The target is the leucine-responsive regulatory protein of Gammaproteobacteria, a transcription factor that regulates amino acid metabolism. The site is a mostly helical surface where leucines lie among polar and charged side chains.

Target sequence: MYNIDDYDLKILTLLQANGRLTNQELSELIGLSASQCSRRRIALEQAQLILGYHARLARMPPGRRCLA

Starting minibinder, 83 residues: SSSSRIVSATRRVTRLLRRGDVDAAIRVASKAGDVDTAATIFALALLTVIEEEEDDEEGSRRRYRRARRLQAEAERRIRALQQ

The two are predicted to dock like this:
């Protein structure tokens, strides 16, 4: 069973908003060290609470676009 | 700088969220920058409001689920406003 705390919730909420946030930026926003943010981020990924990171692409002229 | 702008906008959005005016909160966040910046501002404001609530462990899980849904909806609306 994976337990998440309030810092983990903050990391998840911020990364949902901006997946390009670095560990240094997370550190500045939530008040943990960058190394602590890195460890928590990795743990959340390993626990499959973060499934991945993806770009959002602009709409293209008519054509087929497949999203999984 | 960027951090100062985010902090200032975050305060405004936080006040609107405390009032329950989610529509205004989204609009203010959307005007503060591009989609990533606006979404970050909304997320910071949301986390500030949530931290003002004290809950047991089960309450924290409910807040997390609600926060994820609210953030996802805010992002959709921000993108729509900026198209």
């Amino acid at each position: 069973m994976y337990n998440i705390d309030d810092y983990d919730l903050k990391i998840l909420t911020l990364l949902q908003a901006n997946g390009r946030l670095t560990n240094q930026e997370l550190s500045e926003l939530i008040g943990l060290s960058a190394s602590q943010c890195s460890r928590r981020r990795i743990a959340l990924e390993q626990a499959q609470l973060i499934l991945g990171y993806h770009a959002r692409l602009a709409r293209m002229p008519p054509g087929r676009r497949c999203l999984a | 700088s960027s951090s100062s702008r985010i902090v200032s906008a975050t305060r405004r959005v936080t006040r609107l969220l405390r009032r329950g005016d989610v529509d205004a909160a989204i609009r203010v966040a959307s005007k503060a920058g591009d989609v990533d910046t606006a979404a970050t501002i909304f997320a910071l404001a949301l986390l500030t409001v949530i931290e003002e609530e004290e809950d047991d462990e089960e309450g924290s899980r409910r807040r997390y689920r609600r926060a994820r849904r609210l953030q996802a909806e805010a992002e959709r609306r921000i993108r729509a406003l900026q198209q």

Every structure and outcome here is computed, and none is measured.

At the outset, binder helix 3 lays A39, A43, L44 and L47 across a patch formed by target K10, T13, L14, A17 and L29, while its E51 makes a salt bridge with that lysine. From helix 4, Y64 meets target L9 and L12, and R68 makes a backbone hydrogen bond with target Q16. Each round mutates the best design so far, called the template.

## Round 1

Here's the takeaway for V28->L + I41->V + E75->M: predicted binding improves greatly. On helix 4, E75 only grazes target Q16, A17 and R56, whereas the flexible, nonpolar methionine settles against Q16. Binder positions 28 and 41 make no steady contact before or after. Binder S3 gains a hydrogen bond to target E28, while binder L44 leaves target L14 and L29. The credit cannot be divided, and all three mutations enter the template.

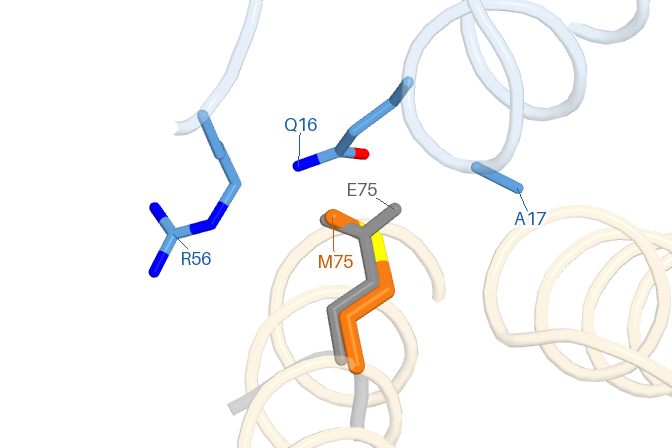
E75->M beside target Q16, A17 and R56, with the old side chain gray, the new one orange and target residues blue. Only one of the repeated predictions is pictured each time, with dashes for its possible hydrogen bonds; the text follows the consensus of the predictions, so the two can differ.

## Round 2

The S60->V variant is predicted to bind much more strongly. The helix 4 serine only brushes target D6, but valine rests against target I4, a nonpolar pairing that plausibly secures this end of the helix. Binder L44 regains target L14 and L29, and binder L47 reaches target L9. The mutation is kept.

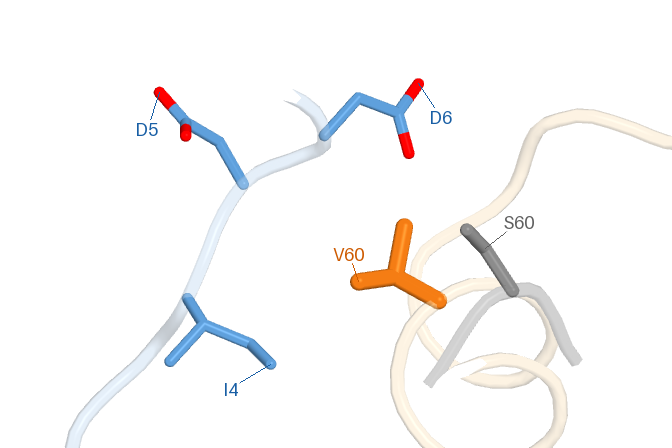
S60->V near target I4, D5 and D6, with the old binder laid onto the new pose.

## Round 3

Carrying L47->Q + R63->Q + A72->L, the binder is expected to attach far less firmly. Q47 retains target K10 and T13 but gives up L9 and L14, which probably suit a polar amide poorly. On helix 4, Q63 loses a salt bridge to target D6, and L72 finds no steady partner. The binder also shifts position. The template stands.

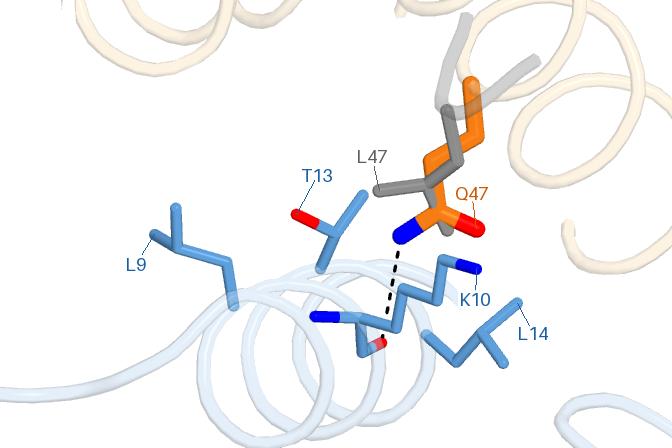
L47->Q with target L9, K10, T13 and L14.

## Round 4

For R63->K, the takeaway is that modelled binding deteriorates sharply. Lysine keeps the charge yet loses the salt bridge to target D6, and binder L44, L47 and V60 part from target L14, L9 and I4, respectively. Arginine's reach or shape may matter beyond its charge, and it stays.

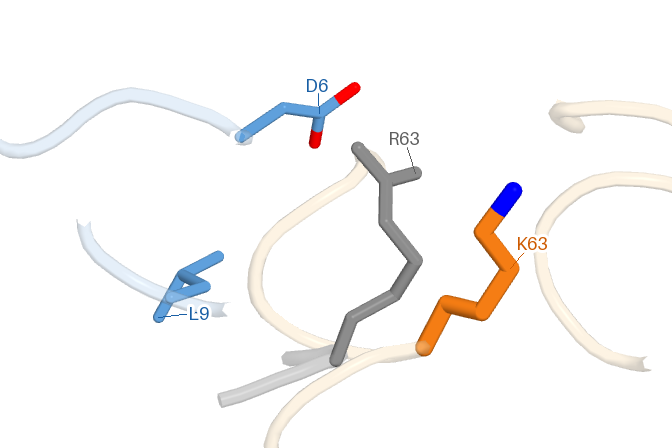
R63->K with target D6 and L9.

## Round 5

The L44->S + L47->E + Y64->S + M75->F variant is predicted to bind far less strongly and is discarded. No reliable complex emerges, so its contacts cannot be read. Binder L44, L47 and Y64 all cover target leucines in the template, and polar replacements presumably remove that cover.

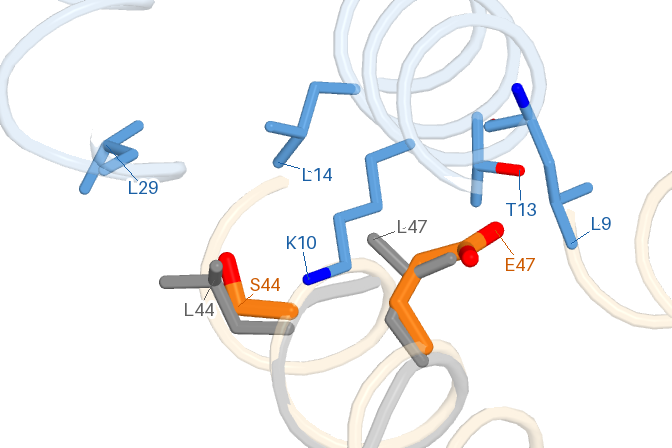
L47->E and L44->S laid onto the template's pose, near target L9, K10, T13, L14 and L29.

## Round 6

Carrying A39->V + L47->M + D55->S, the binder is expected to hold much less firmly, and its placement is uncertain. Valine may crowd target A17 where alanine fits, or methionine may suit the surface around target T13 less well. Removing the binder's loop charge near like-charged target D6 does not rescue the set, which is dropped.

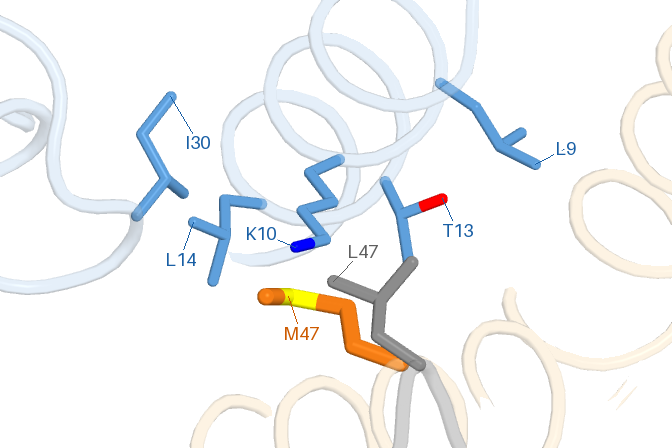
L47->M with target L9, K10, T13, L14 and I30.

## Round 7

The takeaway for Q71->F is a steep fall in predicted binding. This helix 4 position trades target Q16 for A17, and nearby binder R68 loses its backbone hydrogen bond to target Q16. The rigid ring may be too bulky here. The template is unchanged.

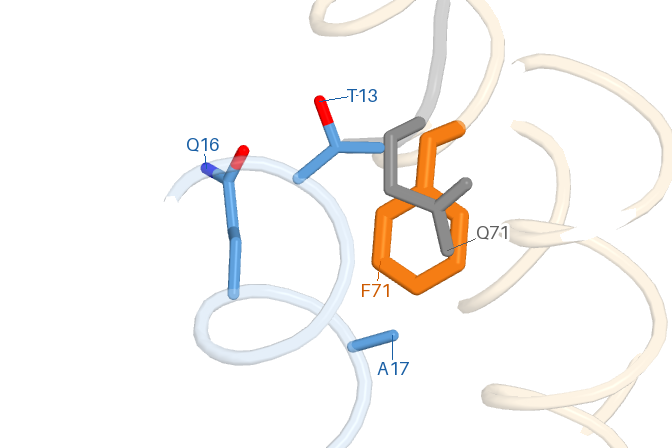
Q71->F with target T13, Q16 and A17.

## Round 8

The L47->P variant binds far less strongly in the model. Proline still meets target L9 and T13 but releases K10 and L14, and binder E51 loses its salt bridge. Lacking a backbone amide hydrogen, proline probably disturbs helix 3. It is not kept.

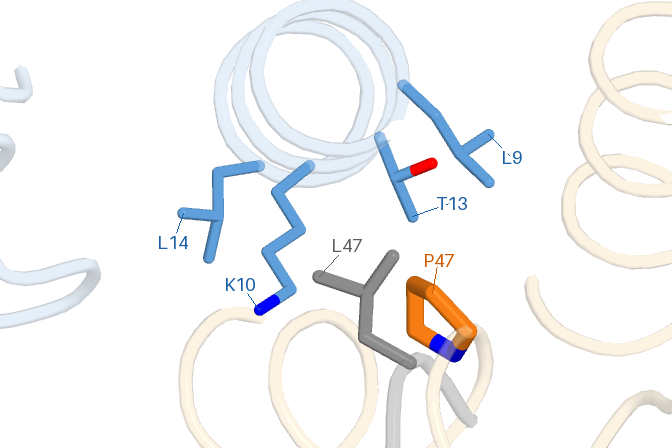
L47->P with target L9, K10, T13 and L14.

## Round 9

With E51->V + R63->Y + R68->K + R79->Y, the binder is predicted to attach much less firmly. The salt bridges to target K10 and D6 disappear, as does the hydrogen bond to target Q16. Y79 stays against target R56 without arginine's like charge, but any benefit appears outweighed. The template stands.

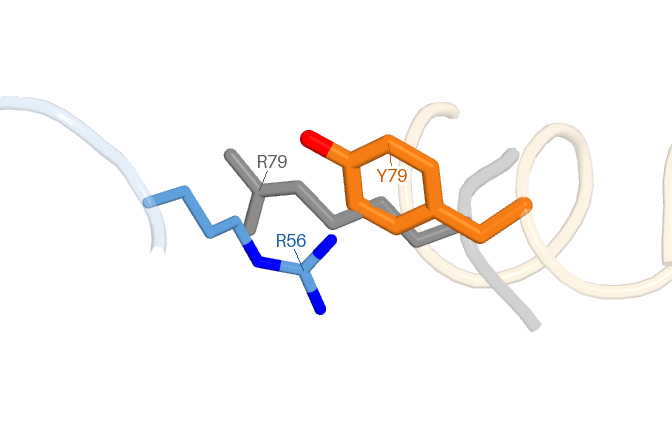
R79->Y with target R56.

## Round 10

Here's the takeaway for A39->V + A43->E + A72->L: computed binding deteriorates severely, with no dependable docking arrangement. Binder A39 and A43 sit against target A17 and T13, where larger side chains may not fit and a buried charge would be costly. None of the mutations is kept.

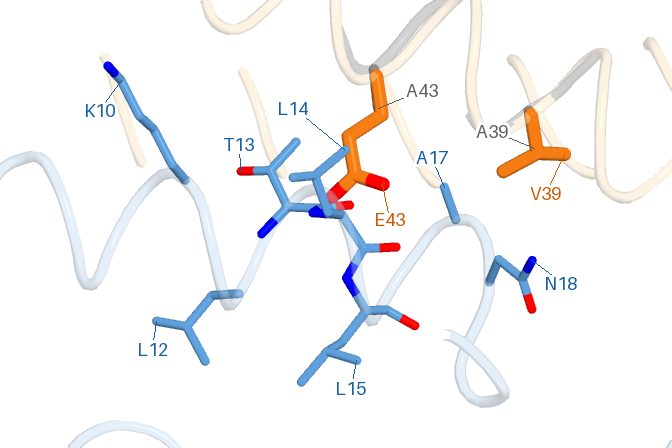
A43->E and A39->V laid onto the template's pose, near target K10, T13, L14 and A17.

## Round 11

The E57->D variant is predicted to bind much less strongly and is set aside. Shortening this loop residue removes only a glancing contact with target N3. Binder L44 also leaves target L29, and binder R68 loses its hydrogen bond, but the local change does not explain why.

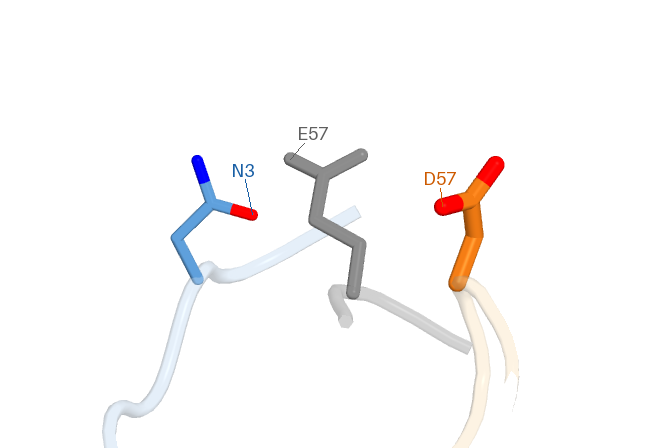
E57->D with target N3.

## Round 12

Carrying V35->E + L47->V + E51->I + Q71->L, the binder is expected to attach more firmly. On helix 3, previously idle position 35 forms a salt bridge with target R56. The smaller V47 keeps target L9, K10 and T13, while binder A43 picks up target L14. I51 gives up the salt bridge but lies against target D6 and K10.

On helix 4, L71 spreads from target Q16 to T13 and A17, whose methyl groups suit leucine. Helix 1 also gains contact with target E28 and L29. Closer nonpolar fit and the new charge pair may both help, and the mutations enter the template together.

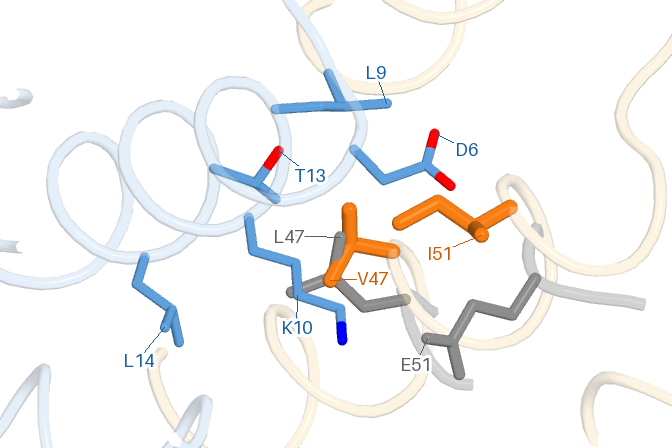
L47->V and E51->I with target D6, L9, K10, T13 and L14.

## Round 13

For V47->H + V60->Y + R63->H, the takeaway is that predicted binding deteriorates greatly. H47 hydrogen-bonds to the backbone of target D6 but loses target T13. Y60 still meets target I4, while H63 has no steady partner. The new bond apparently cannot offset the other changes, and the template stays.

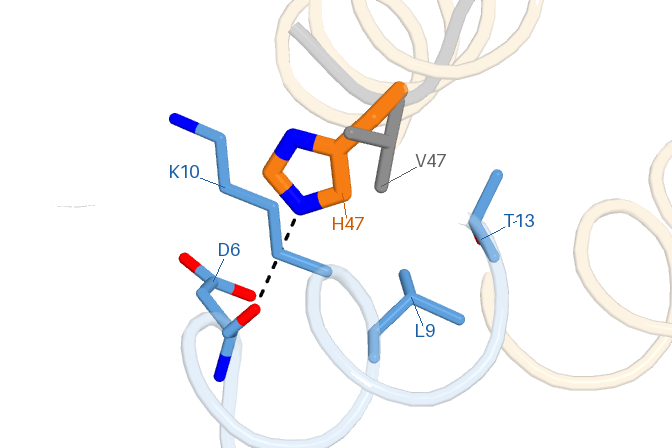
V47->H with target D6, L9, K10 and T13.

## Round 14

The R63->K variant of this template is predicted to bind far less strongly. Here arginine only skims target D6 and L9, and lysine skims L9, so a lost salt bridge cannot be the explanation. Binder L71 and M75 lose target T13 and A17, respectively, suggesting an effect on how helix 4 sits. Arginine is retained.

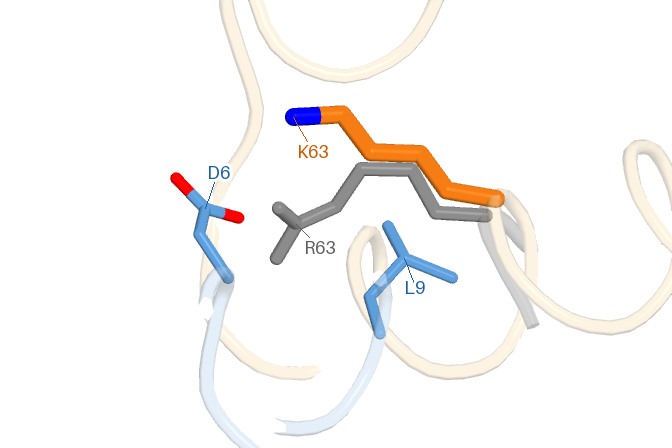
R63->K beside target D6 and L9.

## Round 15

Carrying R61->A, the binder is expected to attach with about equal firmness. The helix 4 arginine leans on target M1, which alanine scarcely reaches, so that contact seems dispensable. With no clear gain, the template keeps R61.

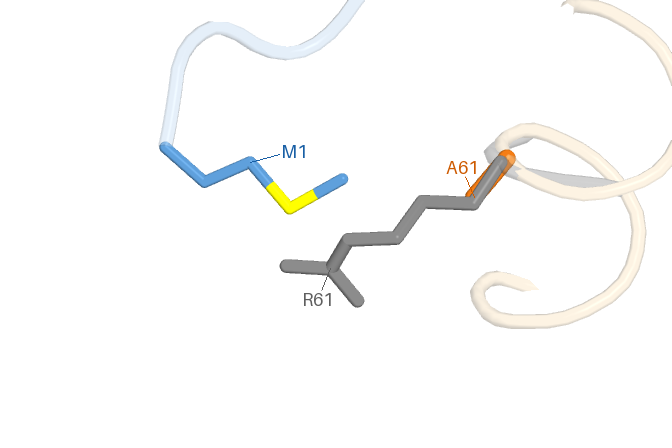
R61->A with target M1.

## Round 16

The takeaway for A39->M + T40->S + V47->Q + R68->S is a large loss of predicted binding, with no trustworthy placement. Possible causes include crowding at target A17, a polar group beside target L9 and disruption of the bond to target Q16. The set is discarded.

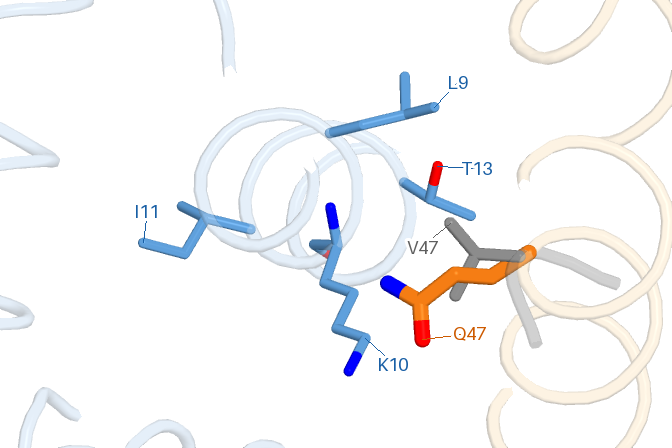
V47->Q with target L9, K10, I11 and T13.

## Round 17

The R63->P variant binds much less strongly in the model and is dropped. Proline hardly meets target L9, the binder moves, and its R68, L71 and M75 lose contacts around target Q16. A distorted helix 4 is a plausible cause.

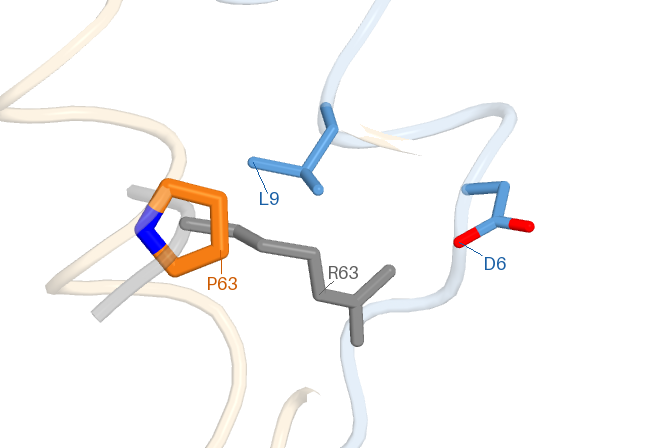
R63->P with target D6 and L9.

## Round 18

With S2->I + E35->K + D36->S + A43->V, the binder is predicted to hold far less firmly, and its position is unresolved. K35 may repel target R56, which glutamate attracts, and V43 may crowd target T13 and L14. The template stands.

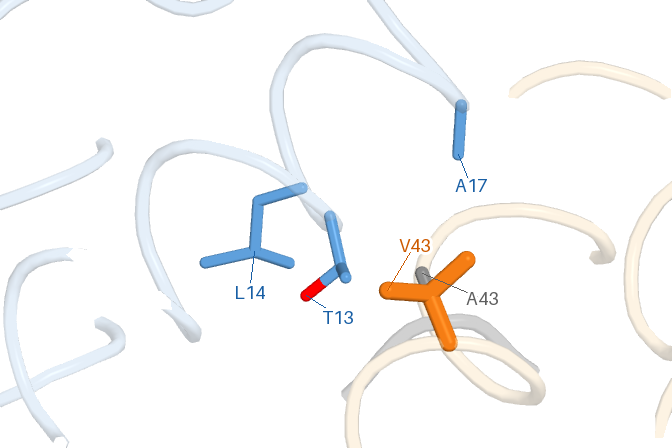
A43->V with target T13, L14 and A17.

## Round 19

Here's the takeaway for E35->T + D36->A + L44->I + E54->D: modelled binding deteriorates sharply. T35 loses the salt bridge to target R56, and A36 scarcely reaches target N18, against which aspartate rests. I44 keeps target L29, and binder position 54 remains out of contact, but helix 1 releases target E28 and L29. These losses may add up, and the set is not kept.

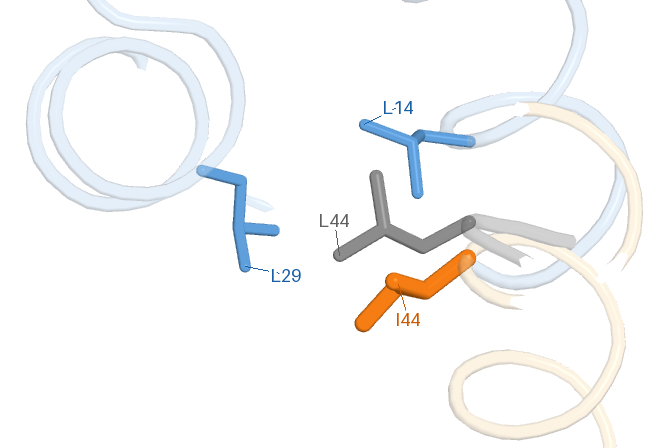
L44->I with target L14 and L29.

## What the target wants

The best design comes from round 12 and is predicted to bind far better than the start. It carries V28->L + V35->E + I41->V + L47->V + E51->I + S60->V + Q71->L + E75->M.

Final sequence: SSSSRIVSATRRVTRLLRRGDVDAAIRLASKAGDEDTAATVFALALVTVIIEEEDDEEGVRRRYRRARRLLAEAMRRIRALQQ

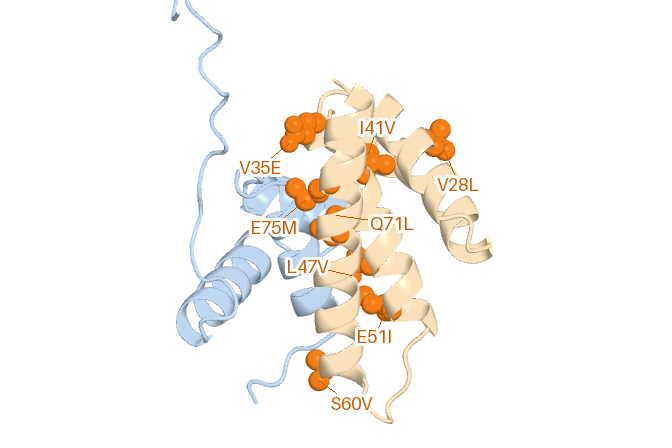
The final complex, with the target pale blue, the binder pale orange and side chains that differ from the start as orange spheres.

The predictions favor a closely fitted nonpolar face on binder helices 3 and 4. Helix 3 offers small alanines at 39 and 43 to target A17, T13 and L14, and aliphatic side chains at 44, 47 and 51 to target L29, L9 and K10. On helix 4, V60 and Y64 cover target I4, while L71 and M75 meet target A17. Among the kept mutations, only S60->V is tested alone.

Around this face, the favored design pairs E35 with target R56, hydrogen-bonds S3 and R68 to target E28 and Q16, and retains binder E57 and R63, where even conservative replacements fare poorly. The predictions disfavor proline in the contact helices and phenylalanine at binder position 71. On the less certain evidence of combined mutations, they also disfavor added bulk at 39 or 43 and polar side chains at 47.